The target is pyridoxine/pyridoxamine 5'-phosphate oxidase from the Terrabacteria group.

Target sequence: MLHVFYFTTNRSSMRVKQYINNTKACIYFCDKRFFRGVMLKGTMEVLQDNNSKEMIWQEGDTMYYSKGAIDPDYCVLKFTAESGRFYSNFKSEDLDC

Starting antibody Fv, numbered sequentially along each chain: VH: EVKLEESGGGLVQPGGSMKLSCATSGFILRLFEIDWVRQSPEKGLEWVAEIASKNFFYATYYAESVKGRFTISRDDSKRRVYLQMNTLRAEDTGIYYCTGNRWYYGFLLYWGQGTLVTVSA VL: DVVMTQTPLSLPVSLGNQASISCRSSQSLLDDDGNNELHWYLQKPGQSPKLLIYKASNRLSGVPDRFSGSGSGTDFTLKISRVEAEDLGVYFCSQTYLAPFTFGSGTKLEIK

Predicted structure:
Amino acid sequence: MLHVFYFTTNRSSMRVKQYINNTKACIYFCDKRFFRGVMLKGTMEVLQDNNSKEMIWQEGDTMYYSKGAIDPDYCVLKFTAESGRFYSNFKSEDLDC
Amino acid sequence: EVKLEESGGGLVQPGGSMKLSCATSGFILRLFEIDWVRQSPEKGLEWVAEIASKNFFYATYYAESVKGRFTISRDDSKRRVYLQMNTLRAEDTGIYYCTGNRWYYGFLLYWGQGTLVTVSA
Amino acid sequence: DVVMTQTPLSLPVSLGNQASISCRSSQSLLDDDGNNELHWYLQKPGQSPKLLIYKASNRLSGVPDRFSGSGSGTDFTLKISRVEAEDLGVYFCSQTYLAPFTFGSGTKLEIK
Repeated sequence: MLHVFYFTTNRSSMRVKQYINNTKACIYFCDKRFFRGVMLKGTMEVLQDNNSKEMIWQEGDTMYYSKGAIDPDYCVLKFTAESGRFYSNFKSEDLDC
Repeated sequence: EVKLEESGGGLVQPGGSMKLSCATSGFILRLFEIDWVRQSPEKGLEWVAEIASKNFFYATYYAESVKGRFTISRDDSKRRVYLQMNTLRAEDTGIYYCTGNRWYYGFLLYWGQGTLVTVSA
Repeated sequence: DVVMTQTPLSLPVSLGNQASISCRSSQSLLDDDGNNELHWYLQKPGQSPKLLIYKASNRLSGVPDRFSGSGSGTDFTLKISRVEAEDLGVYFCSQTYLAPFTFGSGTKLEIK
């Protein structure tokens, strides 16, 4: 089965505008606190409907989105991964999705 | 309402084993990193372990003092996180908290009420 | 590991007066995004710690504005402008700049 990832971000961000125009993506995210990182190749979809936004909404998100899940700048990204690489503590693994 | 509820603590002899459970509700567990933090009068608050969300492929991380003895695990379908503690020592005594964080927030946001673990002969 | 040094360990205060708690880290907590990964918690008697201030100066929703955090790098301060009885407990600073996450030893705020 494909690996599906969900992210929250600002609708106004430069990255959201880029994904609306081109769904093929290579994403990289890292957490320097644990020296861990992920690189993925796949397709990105910007979810704009209220049902998807409510499904992902977490109470702590009010720190960034004072109007809750209907905040116009609250945005959900759905990424369907095809392949990737995970590293942690200076070790890495290739991933096949 | 967000809720984390720890259970499974109690009295255990040195060298013994114990498994803690953390029941979660009011948030989508599969999106969260979960950390165990313990508290004792002698050492204060002490980070013990983290299990990552799917974003980091459920990788696990441990404090040096517990590495090799403790195993953190999760069952997202049951909304539970576990801490298996083996080869327990007196210095493992404390209140164990289950905590929720999201890696990009960068702090421990949700805390349970804790469960007491006492390691004594 | 990042060492967190918190002072004072005990802080008696009269109601209505200001309280000030210091936290120092053994290395800078300022990350590449310009955030100080230093957080303040209050543990009231019989309760677990609760987040008050995140990333040095940001109040969590619902935290009274009499609480303010300041500082950058290695030196941080929590101020309570007018202490109320409900503010009693132990205050902890915490860093999440680098695992293992570490905590100050706590400051017990008590009524004089």

Nothing was measured; every structure and every effect on binding is a model's prediction.

The first variant combined VH F107A with VL Y97E, and the predicted effect on binding was strongly unfavorable. VH F107, in CDR-H3, had rested against target M63, while VL Y97, in CDR-L3, had only grazed target R33. The variant had no reliable modelled complex. Losing hydrophobic cover over the methionine was a plausible cause, but the new charge could also have contributed. The starting design remained the running best.

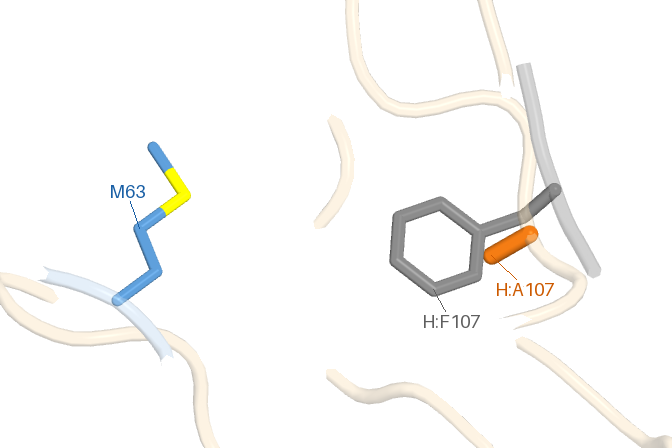
VH F107A beside target M63, with the old side chain in gray, the new one in orange and the target in blue. Only one of the repeated predictions is pictured each time, with dashes for its possible hydrogen bonds; the text follows the consensus of the predictions, so the two can differ.

Under VH N101T and VH F107G, predicted affinity fell sharply. VH N101 had made only marginal contact with target R33, and the altered antibody could not be placed with confidence. Glycine removed the side chain facing target M63 and may have loosened CDR-H3, although its effect could not be separated from the threonine's.

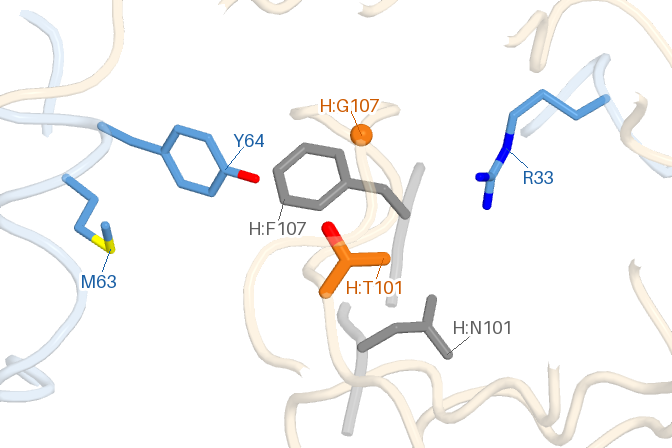
VH F107G and VH N101T with target R33, M63 and Y64.

Think of VH G106T with VL L60Y as a predicted upgrade to binding. In CDR-H3, the glycine had scarcely reached target R33, whereas the threonine packed against it and made a backbone hydrogen bond to it. VH W103 gained a backbone hydrogen bond to the same arginine. In CDR-L2, the leucine's packing on target M63 gave way to a faint tyrosine contact with target E59. Elsewhere, VH R102 gained packing on target Q58 as VH I28 lost its hold there. A firmer grip around the arginine may explain the gain, and both substitutions entered the running best.

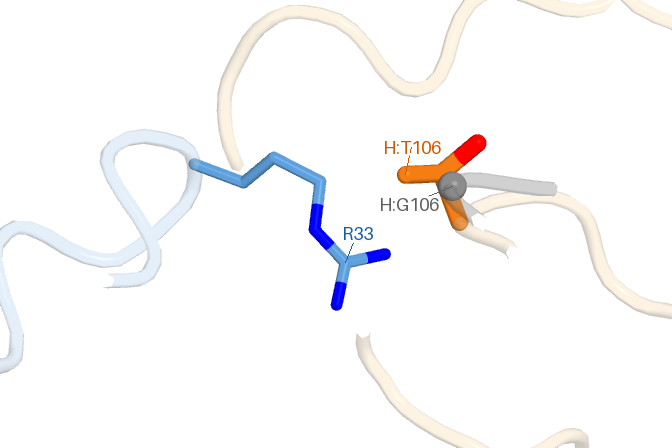
VH G106T next to target R33.

For VH F56D with VH Y105R, the computed effect on binding was very unfavorable. VH F56, in CDR-H2, had nestled among target F29, D31, R36, G37, V38 and F86. VH Y105, in CDR-H3, had hydrogen-bonded to target D61 and lain against target M63 and Y64. No dependable pose remained. Both rings probably supplied a fit that charged replacements could not, with aspartate especially ill suited to a partly hydrophobic site that already held an acid.

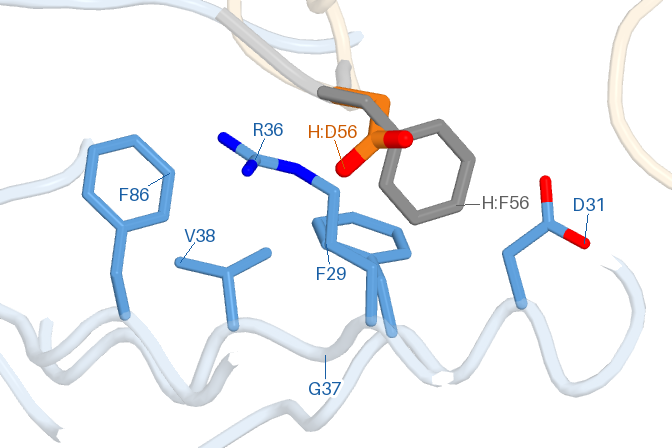
VH F56D among target F29, D31, R36, G37, V38 and F86.

Under VH K54Q alone, modelled affinity went up. This CDR-H2 lysine had leaned on target L2, while the glutamine lightly brushed target H3, V4 and F5. A neutral amide may suit that strand better than a positive charge, though such light contacts did not fully explain the gain. The substitution was carried forward.

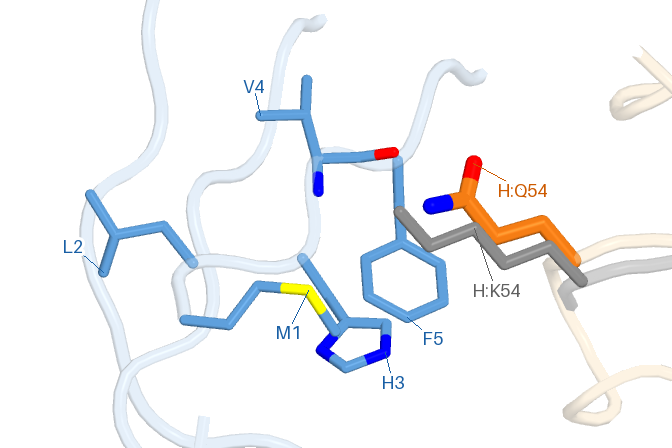
VH K54Q alongside target M1 through F5.

VH F56V with VH Y104A amounted to a major downgrade in predicted binding. VH F56 had filled the site around target F29, V38 and F86, whereas VH Y104 had only skimmed target T8. The new complex was too uncertain to interpret. Valine is hydrophobic but short, so the site may need the reach of a ring, although the loss of the tyrosine could have mattered too.

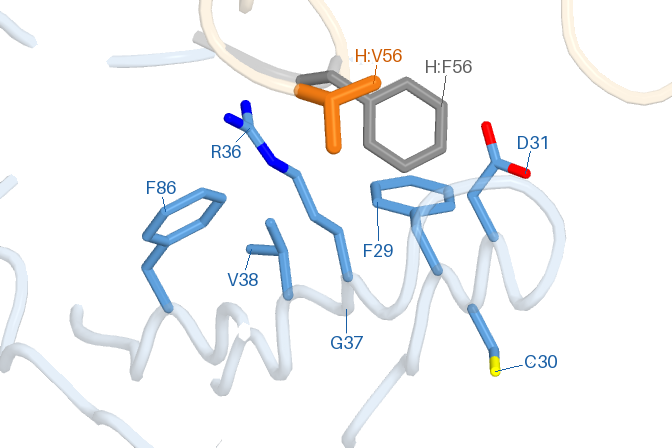
VH F56V with target F29, C30, D31, R36, G37, V38 and F86.

The CDR-L3 pair VL T96S and VL L98A was roughly neutral for predicted binding. Serine, like threonine, just reached target R33. Alanine gave up the leucine's packing against target F35 and made only slight contact with target R33, suggesting that this packing contributed little. Neither substitution was kept.

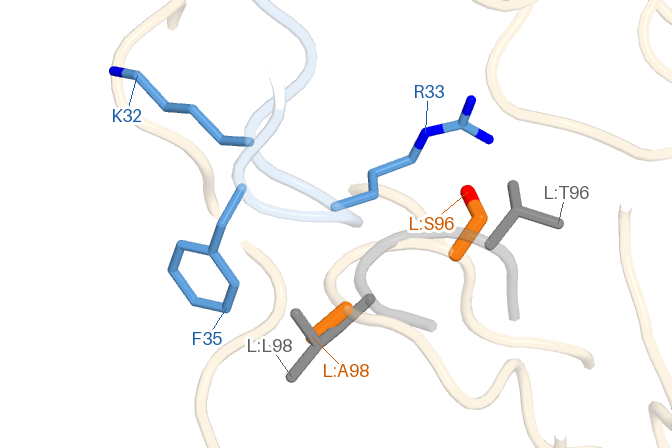
VL L98A and VL T96S near target K32, R33 and F35.

Under VH F57E and VH F107N, expected affinity went down. VH F57, in CDR-H2, had covered target F5, V38, F86 and L95, of which glutamate retained only F86 and L95. The asparagine barely met target M63, where the phenylalanine had packed. VH F56 also lost target V38, and new hydrogen bonds from VH Y110 and VL Y54 apparently did not compensate. Both substitutions put polar groups against greasy surfaces, a likely reason for the decline.

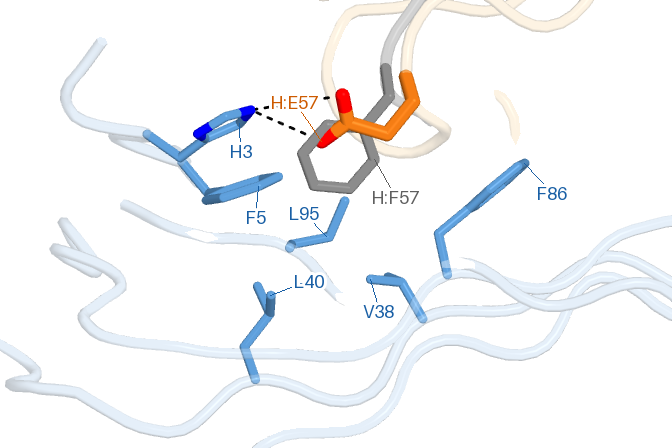
VH F57E facing target H3, F5, V38, L40, F86 and L95.

Think of VH R102G with VL F101S as a severe downgrade to modelled binding. VH R102, in CDR-H3, had lain against target Q58, and VL F101, in CDR-L3, against target R33 and F34. No trustworthy arrangement emerged afterward. Shrinking both side chains presumably removed support from separate parts of the interface, but neither could be blamed alone.

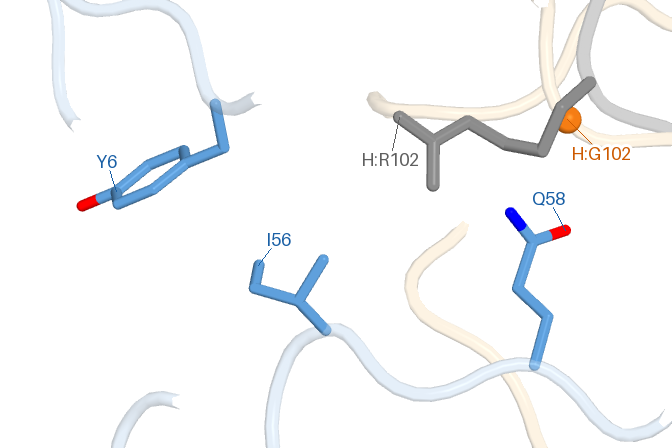
VH R102G with target Y6, I56 and Q58.

On its own, VL T96S had an essentially neutral effect on computed binding. The glancing contact with target R33 persisted, while VH Y110 lost its packing against target E59. The threonine's methyl group seemed to matter little, and the running best was unchanged.

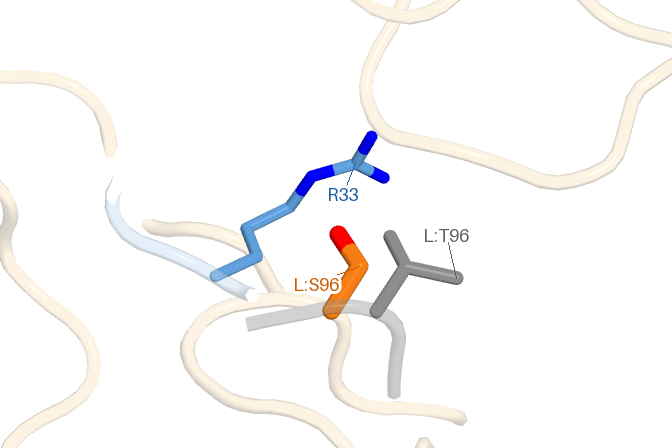
VL T96S beside target R33.

Under VH Y104W and VH F107L, predicted affinity rose. The tyrosine had hardly touched target T8, whereas the tryptophan formed a backbone hydrogen bond with target Y64. Leucine preserved the packing on target M63, suggesting that this spot needed hydrophobic bulk but not necessarily a ring. VL K55 gained a hydrogen bond to target Y64 and VL Y60 settled against target G60, although VH T106 lost its bond to target R33. The substitutions joined the running best together, their separate contributions unknown.

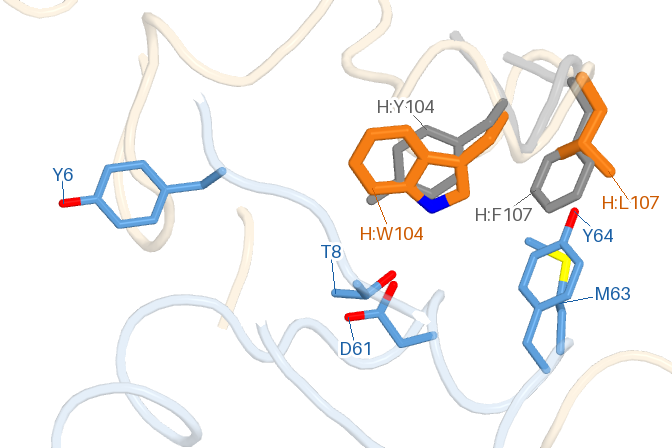
VH Y104W and VH F107L with target Y6, T8, D61, M63 and Y64.

VH E33Q with VH W104L came out as a large downgrade to expected binding. In CDR-H1, glutamate had lightly touched target R36, and glutamine lightly touched target R33 and R36. The leucine lost the tryptophan's backbone bond with target Y64 and packed against target F29, while VH N55 and VH F56 both lost contact with that ring. It may therefore have displaced useful CDR-H2 packing. Removing a negative charge near the target's arginines was another possible cost.

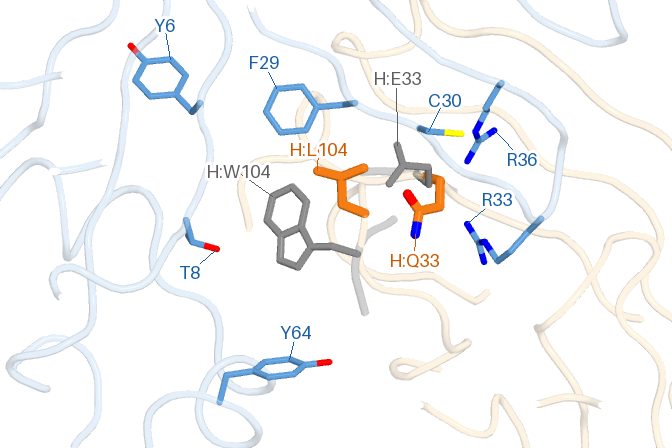
VH W104L and VH E33Q with target residues including F29, R33, R36 and Y64.

For VH Y105S with VL F101V, the predicted effect on binding was heavily unfavorable. VH Y105 had packed along target G60, D61, M63 and Y64, hydrogen-bonding to both the side chain and the backbone of the aspartate. VL F101 had supported target R33 and F34. The variant found no convincing pose. Serine kept a hydroxyl and valine kept hydrophobicity, but probably neither could reach as far as the ring it replaced.

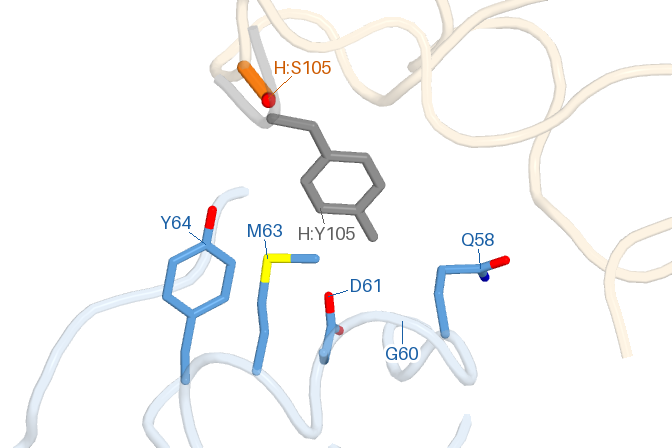
VH Y105S against target Q58, G60, D61, M63 and Y64.

Under VL T96S, now made in the updated running best, modelled affinity held about steady. Either side chain sat at the fringe of target R33, again suggesting little preference between them. Threonine stayed.

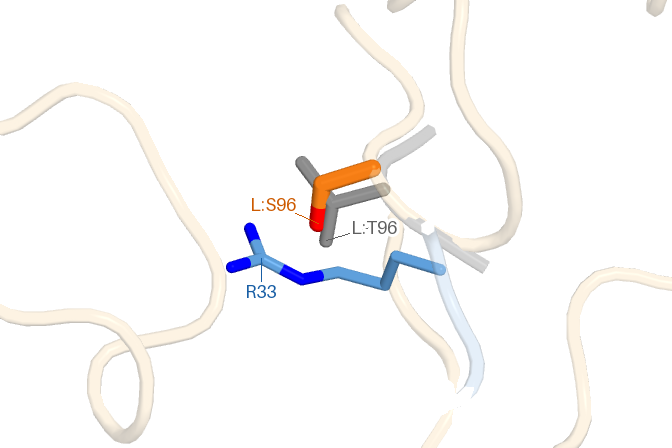
VL T96S and the nearby target R33.

Think of VL K55R as a neutral substitution for predicted binding. In CDR-L2, arginine kept the lysine's hydrogen bond to target Y64 and added packing against it, but VH T106 lost its packing on target R33. The gain and loss may have offset each other, and lysine was retained.

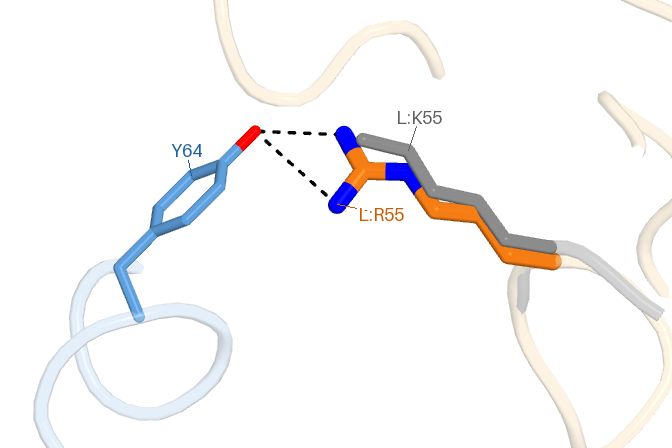
VL K55R next to target Y64.

The computed effect of VL L98Q on binding was about neutral. Leucine had rested on target F35, while glutamine only grazed target R33, and VL Y60 lost its packing against target G60. As with the earlier alanine, the leucine's contact appeared dispensable. The running best did not change.

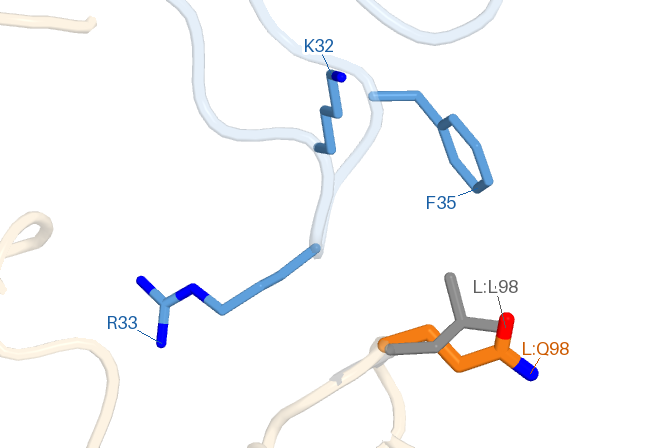
VL L98Q near target K32, R33 and F35.

Under VH R102I and VH L109A, predicted affinity dropped steeply. By this stage VH R102 formed a salt bridge with target D61, hydrogen-bonded to the backbone of target I56, and packed against target I56 and Q58. VH L109, also in CDR-H3, had only brushed target G60 and M63. The variant could not be positioned reliably. Isoleucine's side chain can make neither polar interaction, a plausible cause, though the leucine might also have helped shape the loop.

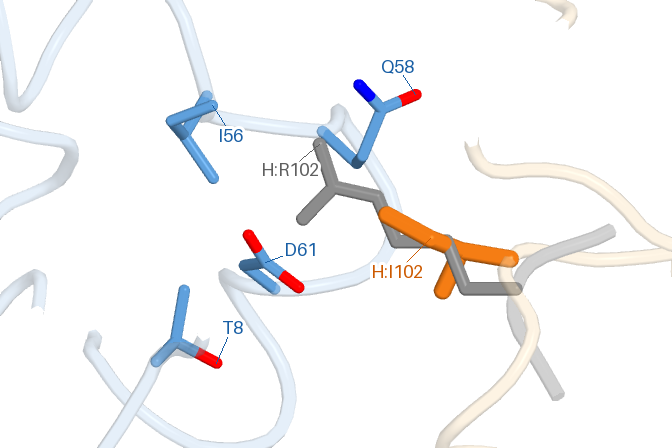
VH R102I with target T8, I56, Q58 and D61.

VH F32V with VH N101T was an upgrade to modelled binding. In CDR-H1, the phenylalanine's packing on target Q58 dwindled to a light touch from valine. The threonine also just reached target Q58, where the asparagine had lacked any steady target contact. Elsewhere, VH F27 packed against target Q58, VH V2 gained a backbone hydrogen bond to target E59, and VH W104 traded its bond with target Y64 for packing on target T8. VH Y105 lost some of its hold on target G60 and D61. The benefit seemed to come indirectly, through neighbors resettling, and both substitutions were kept.

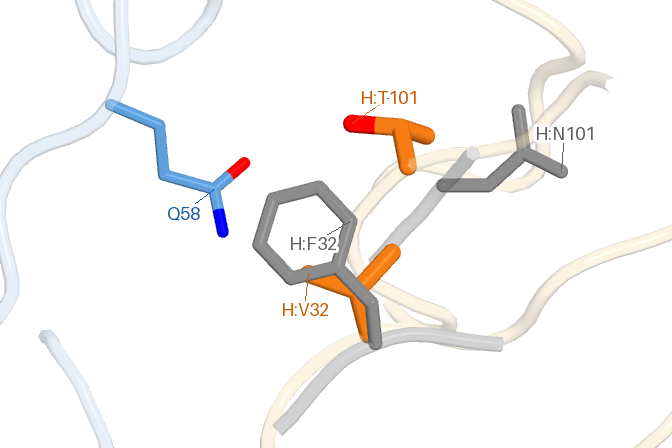
VH F32V and VH N101T around target Q58.

That variant was the overall best and was predicted to bind far better than the start. It carried VH F32V, K54Q, N101T, Y104W, G106T and F107L, together with VL L60Y.

Final sequence: VH: EVKLEESGGGLVQPGGSMKLSCATSGFILRLVEIDWVRQSPEKGLEWVAEIASQNFFYATYYAESVKGRFTISRDDSKRRVYLQMNTLRAEDTGIYYCTGTRWWYTLLLYWGQGTLVTVSA VL: DVVMTQTPLSLPVSLGNQASISCRSSQSLLDDDGNNELHWYLQKPGQSPKLLIYKASNRYSGVPDRFSGSGSGTDFTLKISRVEAEDLGVYFCSQTYLAPFTFGSGTKLEIK

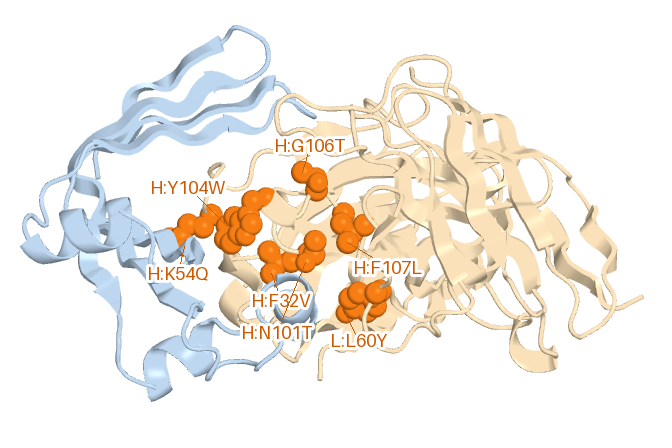
The whole final complex, with the target in pale blue, the binder in pale orange and the side chains that differ from the start as orange spheres.

Against this target, the predictions favored aromatic side chains at VH 56 and VH 57, covering the strand surface around target F5, F29, V38, F86 and L95. Along target Q58 to Y64, they favored arginine at VH 102 and tyrosine at VH 105, both engaging target D61, and a sizeable hydrophobic residue such as leucine at VH 107 against target M63. Around target R33 and F34, they favored phenylalanine at VL 101 and threonine at VH 106. The salt bridges from VH E50 to target R36 and from VL D32 to target K32, and the packing of VH W103, were present in both the starting and final models but were never tested.

The predictions also preferred glutamine at VH 54, tryptophan at VH 104, and the compact pairing of VH V32 with VH T101, while the changes tried at VL 55, 96 and 98 made little difference. Among the gains, only VH K54Q was isolated, so most of these preferences rested on paired substitutions. What the predictions consistently disfavored were variants that cut the central aromatic residues or VH R102 down to much shorter side chains, or that set charged or polar groups against the target's hydrophobic patches.